Target, dihydroorotate dehydrogenase from Haematospirillum (possibly a single domain): MSYTHPRRDLRPEHDTRSPQRLYRLILPEQWRQAVREGFFEGSPTDRADGFIHLSTAAQVMGTAERWFSETSELMLLRIDRDRLAGTVRMEGPELYPHLYGLLPIEAVQETWDLPLNENLRFIFPTEIILASS

Starting antibody Fv: VH: DVQLQESGPSLVKPSQTLSLTCSVTGDGIPPGSLSWIRKFPGNRLEYMGFVDNYENLHYNPSLKSRISITRDTSKNQYYLDLNSVTTEDTATYYCANVGLEYWGQGTLVTVSA VL: DIVLTQSPATLSVTPGNSVSLSCRASQSVGDLLHWYQQKSHESPRLLIKYASDRMSGIPSRFSGSGSGTDFTLSINSVETEDFGMYFCQQARELPLTFGGGTKLEIK

A model of the two together, with the target as the first chain:
């Protein structure tokens, strides 16, 4: 009987309501540190709450407006849920994805710098614009 | 379920404005935004654009100076205006949700003198 | 704009035989490629989303594959109700674009 080895059958059982593609808004400095360390430990808010806050594609633009309105430099990460070691739970009345565990950089499939337009609003990738509408 | 229905004139004269309405009915949750698409004779599809929930305009650059997409959320109606039409604007016009998963039945608009 | 090139333009097939329809993108679209069927006098019907995800209610004889720039829609054992136009559509960047279509017709 094996009882100490990580195995494929020990993958986290994510909330079935969670989509496969997840997103994270992150400051460039936090991302640079995560790349150096191999993983993202969470913002101070994430650590205080006990999980890393993520977004579905539909939630990204609203989260940026609500929580990053005074930020001039912002990045977006697309995350493959299936490459996470921690469990994703869909929590709260709007069912935000919460990652219980670290975010390894290997789970990040794509990154974007989000430039500001002339009205000081972030310009998002097409996949986000379509999902938010 | 949600149903989409395009309405408007079937014949428009050159240089006029083509104005179409997409009405949303049914007992499902109405979408916040809709896209407009047209199909030319010869089966070529062209995405025309949409207005997102933050009022940003996402128009096909080929139509940018002529197109206006607006909505009246209190009526669940979405509008397409295409200015200065020519016979090359003859097409079947569709509305669809932004992900293009469900479409109206389409309405043929002929532009002819 | 991302150009999608579908081939062949017309594909004649006897019911019961299998076919493959090609869609090529002018630049990578990842897996953001969708397939539609449009029969005469009907609206387009979404068959496959994200290159390979069959929509609910679509018969299992339809399947999609590919990523990046090369995509294939396969129809195993074509049935008479399958004849019509097939379009690919990319969702990688705006404006969304469609391929020129493949007409599937009876041989």
């Amino acid at each position: 009987m094996s009882y100490t080895h990580p195995r494929r059958d020990l993958r986290p059982e994510h909330d079935t309501r969670s989509p496969q593609r997840l997103y994270r808004l992150i400051l460039p400095e936090q991302w640079r540190q995560a790349v150096r360390e191999g993983f993202f430990e969470g913002s101070p808010t994430d650590r205080a709450d006990g999980f890393i806050h993520l977004s579905t594609a539909a939630q990204v633009m609203g989260t940026a407006e609500r929580w990053f309105s005074e930020t001039s430099e912002l990045m977006l990460l697309r995350i493959d849920r299936d490459r996470l070691a921690g469990t994703v739970r869909m929590e709260g009345p709007e069912l935000y994805p919460h990652l219980y565990g670290l975010l390894p950089i290997e789970a990040v499939q794509e990154t974007w710098d989000l430039p500001l337009n002339e009205n000081l609003r972030f310009i998002f990738p097409t996949e986000i614009i379509l999902a938010s509408s | 379920d949600v149903q989409l229905q395009e309405s408007g004139p079937s014949l428009v004269k050159p240089s006029q404005t083509l104005s179409l309405t997409c009405s949303v009915t049914g007992d499902g949750i109405p979408p916040g935004s809709l896209s407009w698409i047209r199909k030319f004779p010869g089966n070529r599809l062209e995405y025309m654009g949409f207005v997102d929930n933050y009022e940003n305009l996402h128009y096909n650059p080929s139509l940018k100076s002529r197109i206006s997409i607006t909505r009246d959320t209190s009526k669940n109606q979405y509008y397409l205006d295409l200015n200065s039409v020519t016979t090359e604007d003859t097409a079947t016009y569709y509305c669809a949700n932004v992900g293009l998963e469900y479409w109206g039945q389409g309405t043929l608009v002929t532009v002819s003198a | 704009d991302i150009v999608l090139t579908q081939s062949p333009a017309t594909l004649s097939v006897t019911p019961g035989n299998s076919v493959s329809l090609s869609c090529r993108a002018s630049q990578s679209v990842g897996d953001l490629l969708h397939w539609y069927q449009q029969k005469s006098h009907e609206s387009p019907r979404l068959l496959i989303k994200y290159a390979s995800d069959r929509m609910s209610g679509i018969p299992s004889r339809f399947s999609g594959s590919g990523s990046g720039t090369d995509f294939t829609l396969s129809i195993n054992s074509v049935e008479t109700e399958d004849f019509g136009m097939y379009f690919c559509q990319q969702a990688r960047e705006l404006p969304l674009t469609f391929g020129g279509g493949t007409k599937l017709e009876i041989k």

The site combines a greasy helical patch, target I129 and L130, with charged residues including R21, R78, E110 and E127. At the start, VH F50, H58 and V98 and VL L96 cover the patch, VL loops meet the charges, and VH Y54 rests against target M61 and R121.

All structures and binding outcomes here are computed predictions, and none comes from an experiment. Each variant is compared with the template, the best design so far. Numbering runs sequentially along each chain, without an antibody numbering scheme.

## VH 52 and VL 50

What follows from D to T at VH position 52 together with Y to H at VL position 50?

Prediction: The modelled interface deteriorates sharply. In the template, VH D52 only grazes target I129 and S133, while VL Y50 lies against target R21. The variant has no reliable pose, and the two mutations' effects cannot be separated.

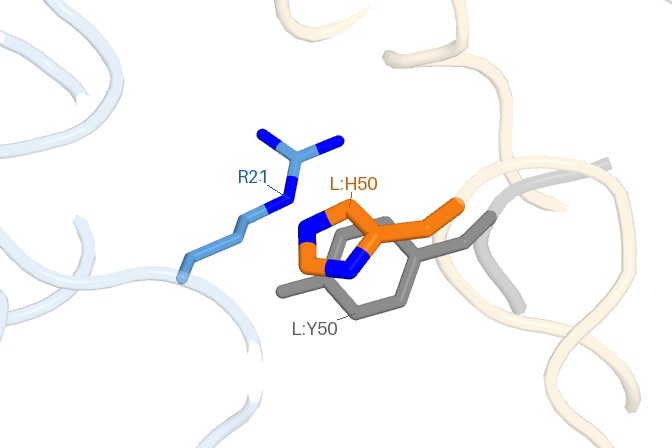
Y to H at VL position 50 beside target R21, with the old side chain gray, the new one orange and target residues blue. These views use one predicted model apiece and draw its polar contacts as dashes; the text goes by what most predictions agree on, which may be fewer bonds.

## VL 94

How does L to I at VL position 94 fare?

Prediction: The modelled interface holds about level. Isoleucine keeps leucine's packing against target T126 but loses the backbone hydrogen bond, while VL R92 no longer crowds the similarly charged target R78. These changes may offset each other. The template stays.

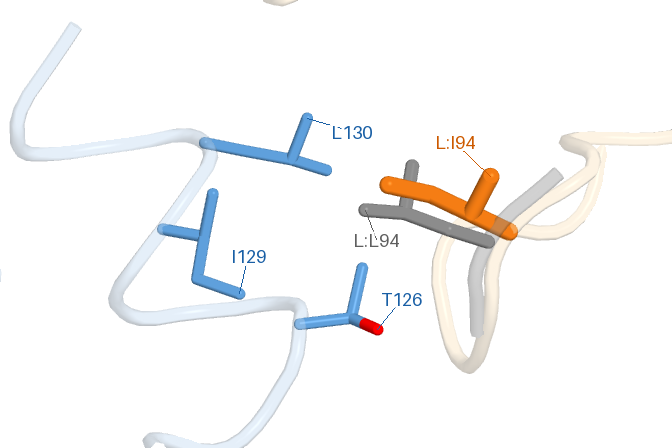
L to I at VL position 94, with target T126, I129 and L130.

## VH 58

What does L in place of H at VH position 58 do?

Prediction: A large deterioration follows, with no dependable model of the complex. The histidine in this CDR-H2 position rests on target I129. Leucine is greasier, but its branched shape may be a poor substitute for a flat ring.

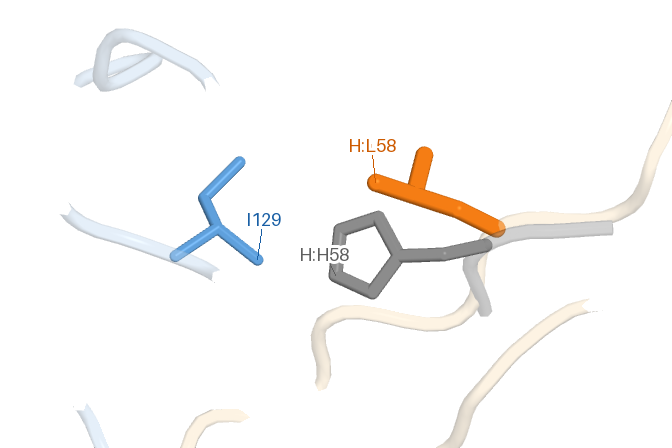
H to L at VH position 58, with target I129.

## VH 33

What happens with S to Y at VH position 33?

Prediction: The modelled interface deteriorates badly. The small CDR-H1 serine just brushes target S133, and with tyrosine the binder cannot be placed with confidence. There may be too little room for a ring.

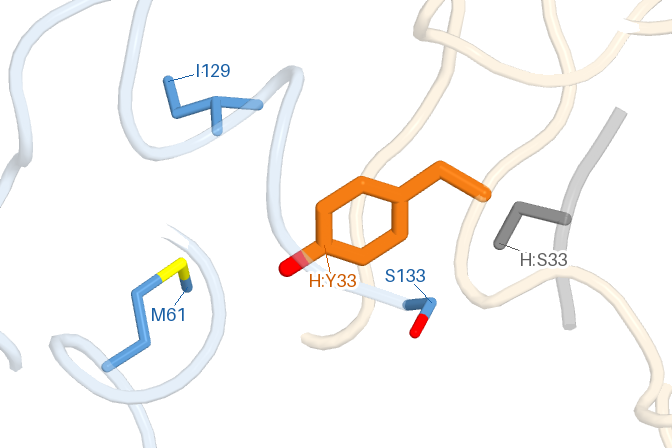
S to Y at VH position 33, with target M61, I129 and S133.

## VH 50 and VL 94

What comes of F to H at VH position 50 plus L to Y at VL position 94?

Prediction: This pair brings a steep deterioration and an uncertain pose. In the template, VH F50 covers target I129 and L130, and VL L94 meets target T126. One mutation adds polarity and the other bulk, but this variant cannot show which matters.

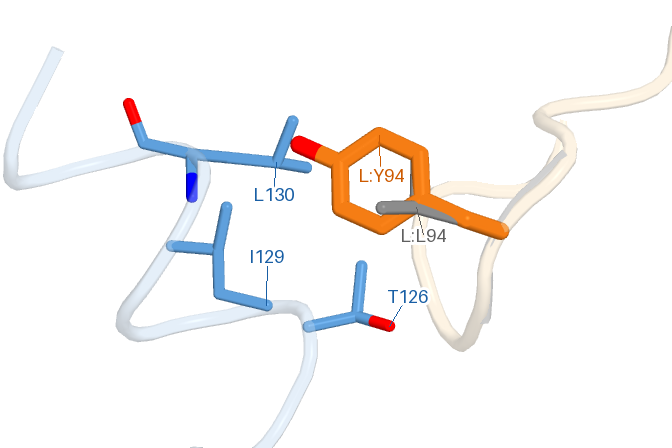
L to Y at VL position 94, overlaid on the template's pose, with target T126, I129 and L130.

## VL 50

How does the model respond to Y to L at VL position 50?

Prediction: The interface deteriorates. Tyrosine lies against target R21, whereas leucine finds no lasting contact. A broad aromatic face probably suits arginine's flat, charged tip better than a short aliphatic chain does.

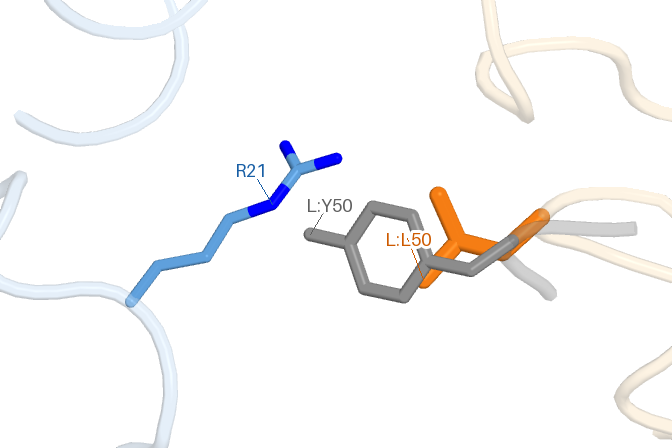
Y to L at VL position 50, with target R21.

## VH 98

What is the effect of V to Y at VH position 98?

Prediction: The modelled interface deteriorates severely, and no trustworthy pose emerges. This CDR-H3 valine nestles against target L130 and S133, where a long, rigid ring may not fit.

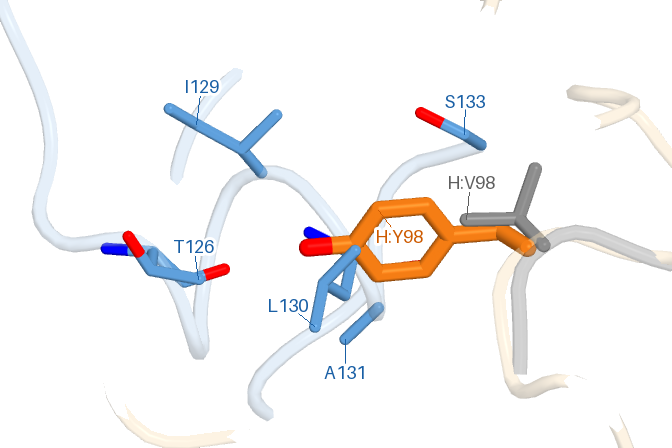
V to Y at VH position 98, overlaid on the template's pose, with target T126, I129, L130, A131 and S133.

## VH 58

Where does H to N at VH position 58 lead?

Prediction: To a deterioration of the modelled interface. Asparagine does not keep histidine's contact with target I129. VH F50 also loses target L130, and VH N53 its hydrogen bond to the target S132 backbone, suggesting that the histidine helps seat the whole loop.

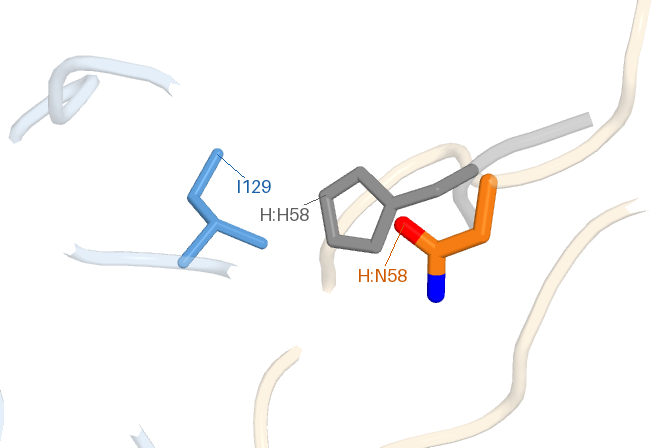
H to N at VH position 58, with target I129.

## VH 98 and VL 92

What if V to F at VH position 98 accompanies R to Q at VL position 92?

Prediction: The deterioration is large, and the pose is unresolved. Phenylalanine puts a ring where valine meets target L130 and S133. Neutral glutamine cannot form arginine's salt bridges to target E110 and E127. Either mutation could be responsible.

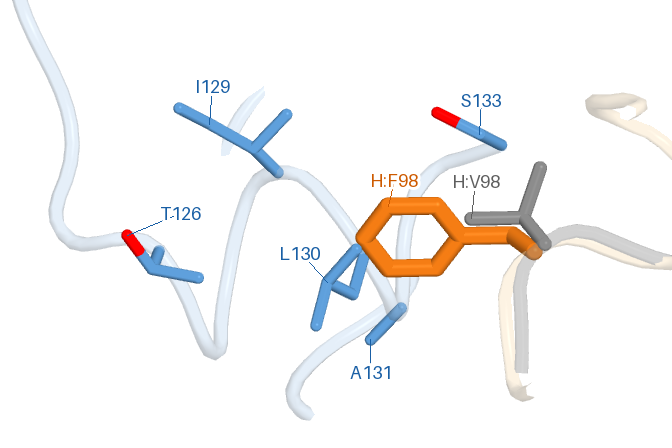
V to F at VH position 98, overlaid on the template's pose, with target T126, I129, L130, A131 and S133.

## VH 50

What difference does F to Y at VH position 50 make?

Prediction: The modelled interface deteriorates greatly, leaving no credible pose. Phenylalanine sits on target I129 and L130, and tyrosine adds only a hydroxyl. Burying that polar group without a partner may be costly.

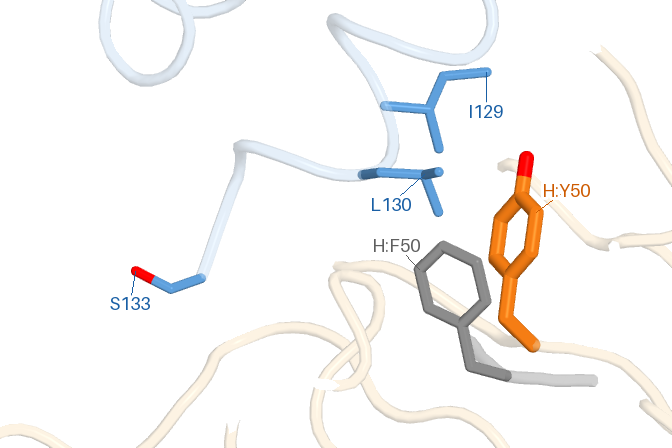
F to Y at VH position 50, with target I129, L130 and S133.

## VL 94

How does L to Y at VL position 94 perform alone?

Prediction: It causes a steep deterioration even without the mutation at VH 50, and the pose is again unreliable. Leucine and isoleucine both fit against target T126, so this spot seems to favor a medium aliphatic side chain over a large ring.

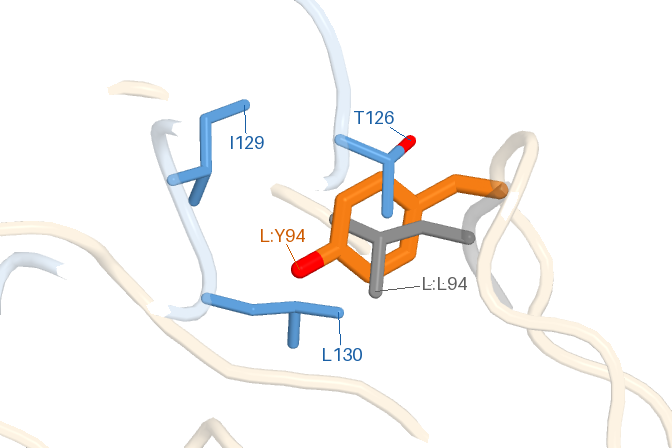
L to Y at VL position 94, with target T126, I129 and L130.

## VH 58

What results from H to M at VH position 58?

Prediction: The modelled interface deteriorates. Methionine fails to hold target I129, and other VH contacts go too: F50 with target L130, N53 with target S132, and V98 with target S133. VH E55 gains packing and a salt bridge with target R121, evidently too little to compensate.

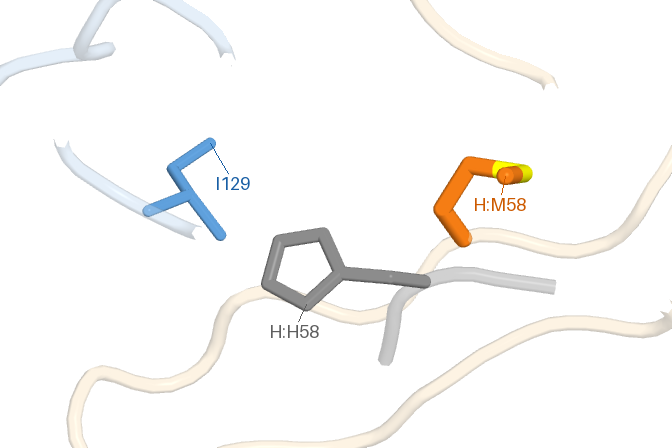
H to M at VH position 58, with target I129.

## VH 53

What does N to P at VH position 53 bring?

Prediction: Deterioration is the modelled result. Asparagine hydrogen-bonds to the target S132 backbone, while proline, which has no donor, leans on target S133 instead. That appears a poor trade, and proline may also constrain CDR-H2.

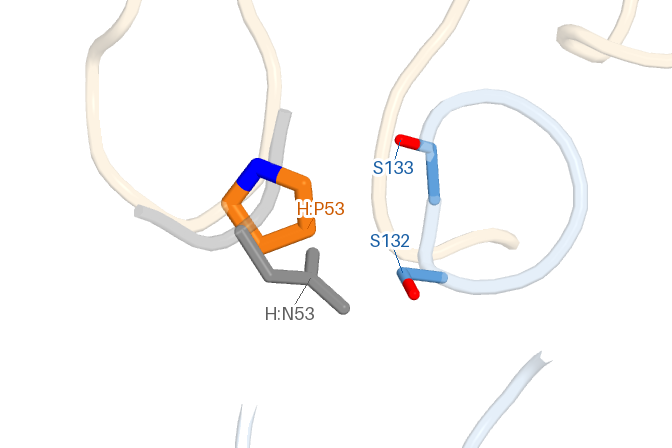
N to P at VH position 53, with target S132 and S133.

## VL 32

What happens with L to N at VL position 32?

Prediction: The modelled interface improves. Leucine hardly reaches target R21 and E127, whereas asparagine hydrogen-bonds to E127. VL R92 also loses its unfavorable closeness to target R78. A polar amide probably suits these charged surroundings better. This variant becomes the template.

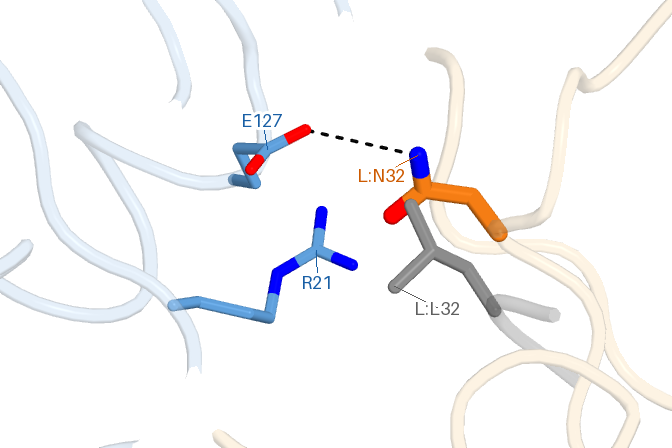
L to N at VL position 32, with target R21 and E127.

## VL 30

How does G to K at VL position 30 fare?

Prediction: Improvement follows in the model. Glycine makes no consistent contact, but lysine reaches from CDR-L1 to lie along target E110 and form a salt bridge with it. Its length and positive charge both appear useful. The mutation joins VL N32 in the template.

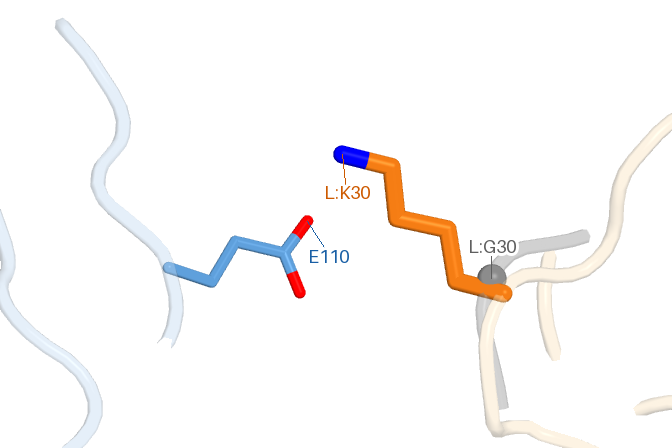
G to K at VL position 30, with target E110.

## VH 98 and VL 91

What comes of V to L at VH position 98 with A to F at VL position 91?

Prediction: Together they improve the modelled interface, and both are carried forward. Leucine keeps valine's contact with target L130 but gives up S133. Alanine only skims target T126, E127 and L130, while phenylalanine presses against E127.

Nearby, VL D53 replaces VL D31 as the salt-bridge partner of target R21, and VL Y50 gains contact with target R78, although VL K49 comes near the like charge of R21. Fuller packing may explain the gain, but neither mutation can be credited alone.

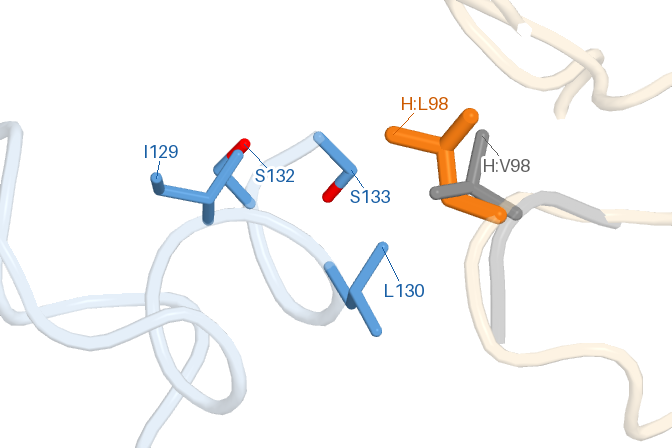
V to L at VH position 98, with target I129, L130, S132 and S133.

## VH 99 and VL 92

What follows from G to R at VH position 99 with R to Y at VL position 92?

Prediction: The modelled interface deteriorates sharply, so the template stays. The new VH arginine lies against target L130 and A131, where glycine scarcely touches L130. VL tyrosine loses arginine's salt bridge to target E110 and its backbone hydrogen bond to target T126.

VL D31 pairs with target R21 again and VL K49 no longer crowds it, but VL Y50 loses target R78. The missing salt bridge and a charge beside a greasy patch are both plausible causes.

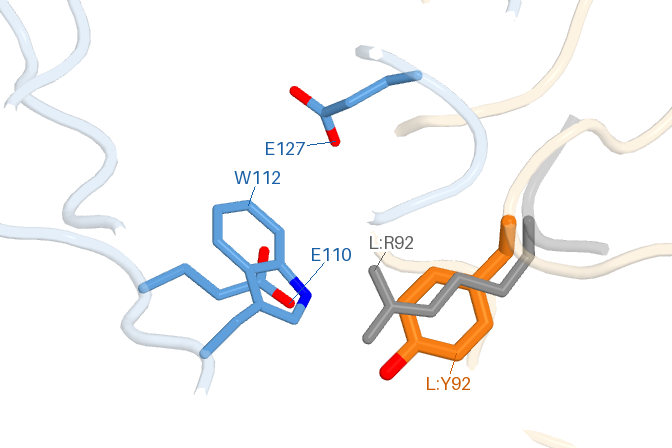
R to Y at VL position 92, with target E110, W112 and E127.

## The resulting design

The best design carries L at VH 98, and K30, N32 and F91 in VL. Its modelled interface is greatly improved over the start, and its pose is predicted with confidence.

Final sequence: VH: DVQLQESGPSLVKPSQTLSLTCSVTGDGIPPGSLSWIRKFPGNRLEYMGFVDNYENLHYNPSLKSRISITRDTSKNQYYLDLNSVTTEDTATYYCANLGLEYWGQGTLVTVSA VL: DIVLTQSPATLSVTPGNSVSLSCRASQSVKDNLHWYQQKSHESPRLLIKYASDRMSGIPSRFSGSGSGTDFTLSINSVETEDFGMYFCQQFRELPLTFGGGTKLEIK

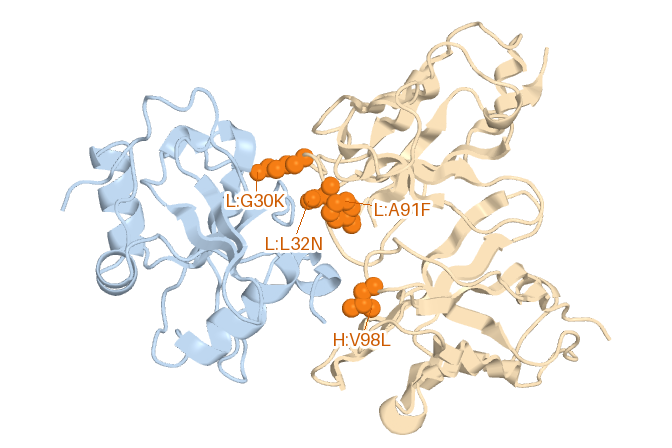
The whole final complex, with the target pale blue, the binder pale orange and side chains that differ from the start as orange spheres.

## What this target wants

The predictions favor snug, nonpolar cover for target I129 and L130, supplied by VH F50, VH L98 and VL L96, with a medium aliphatic residue at VL 94 against target T126. VH Y54 adds packing on target M61, E65 and R121 and a hydrogen bond to E65. Histidine at VH 58 and asparagine at VH 53 outperform every replacement tried, though neither holds a steady contact in the final model.

On the charged side, they favor positive VL K30 and R92 for target E110, and acidic VL D31 and D53 for target R78 and R21, respectively. Target E127 takes hydrogen bonds from VL N32 and Y50 and packing from VL F91, while the Y50 ring also lies against both target arginines.

The predictions argue against tyrosine at VH 33, VH 50, VH 98 or VL 94, and against leucine at VL 50. Removing VL R92 also looks risky, though it is only tested alongside other mutations.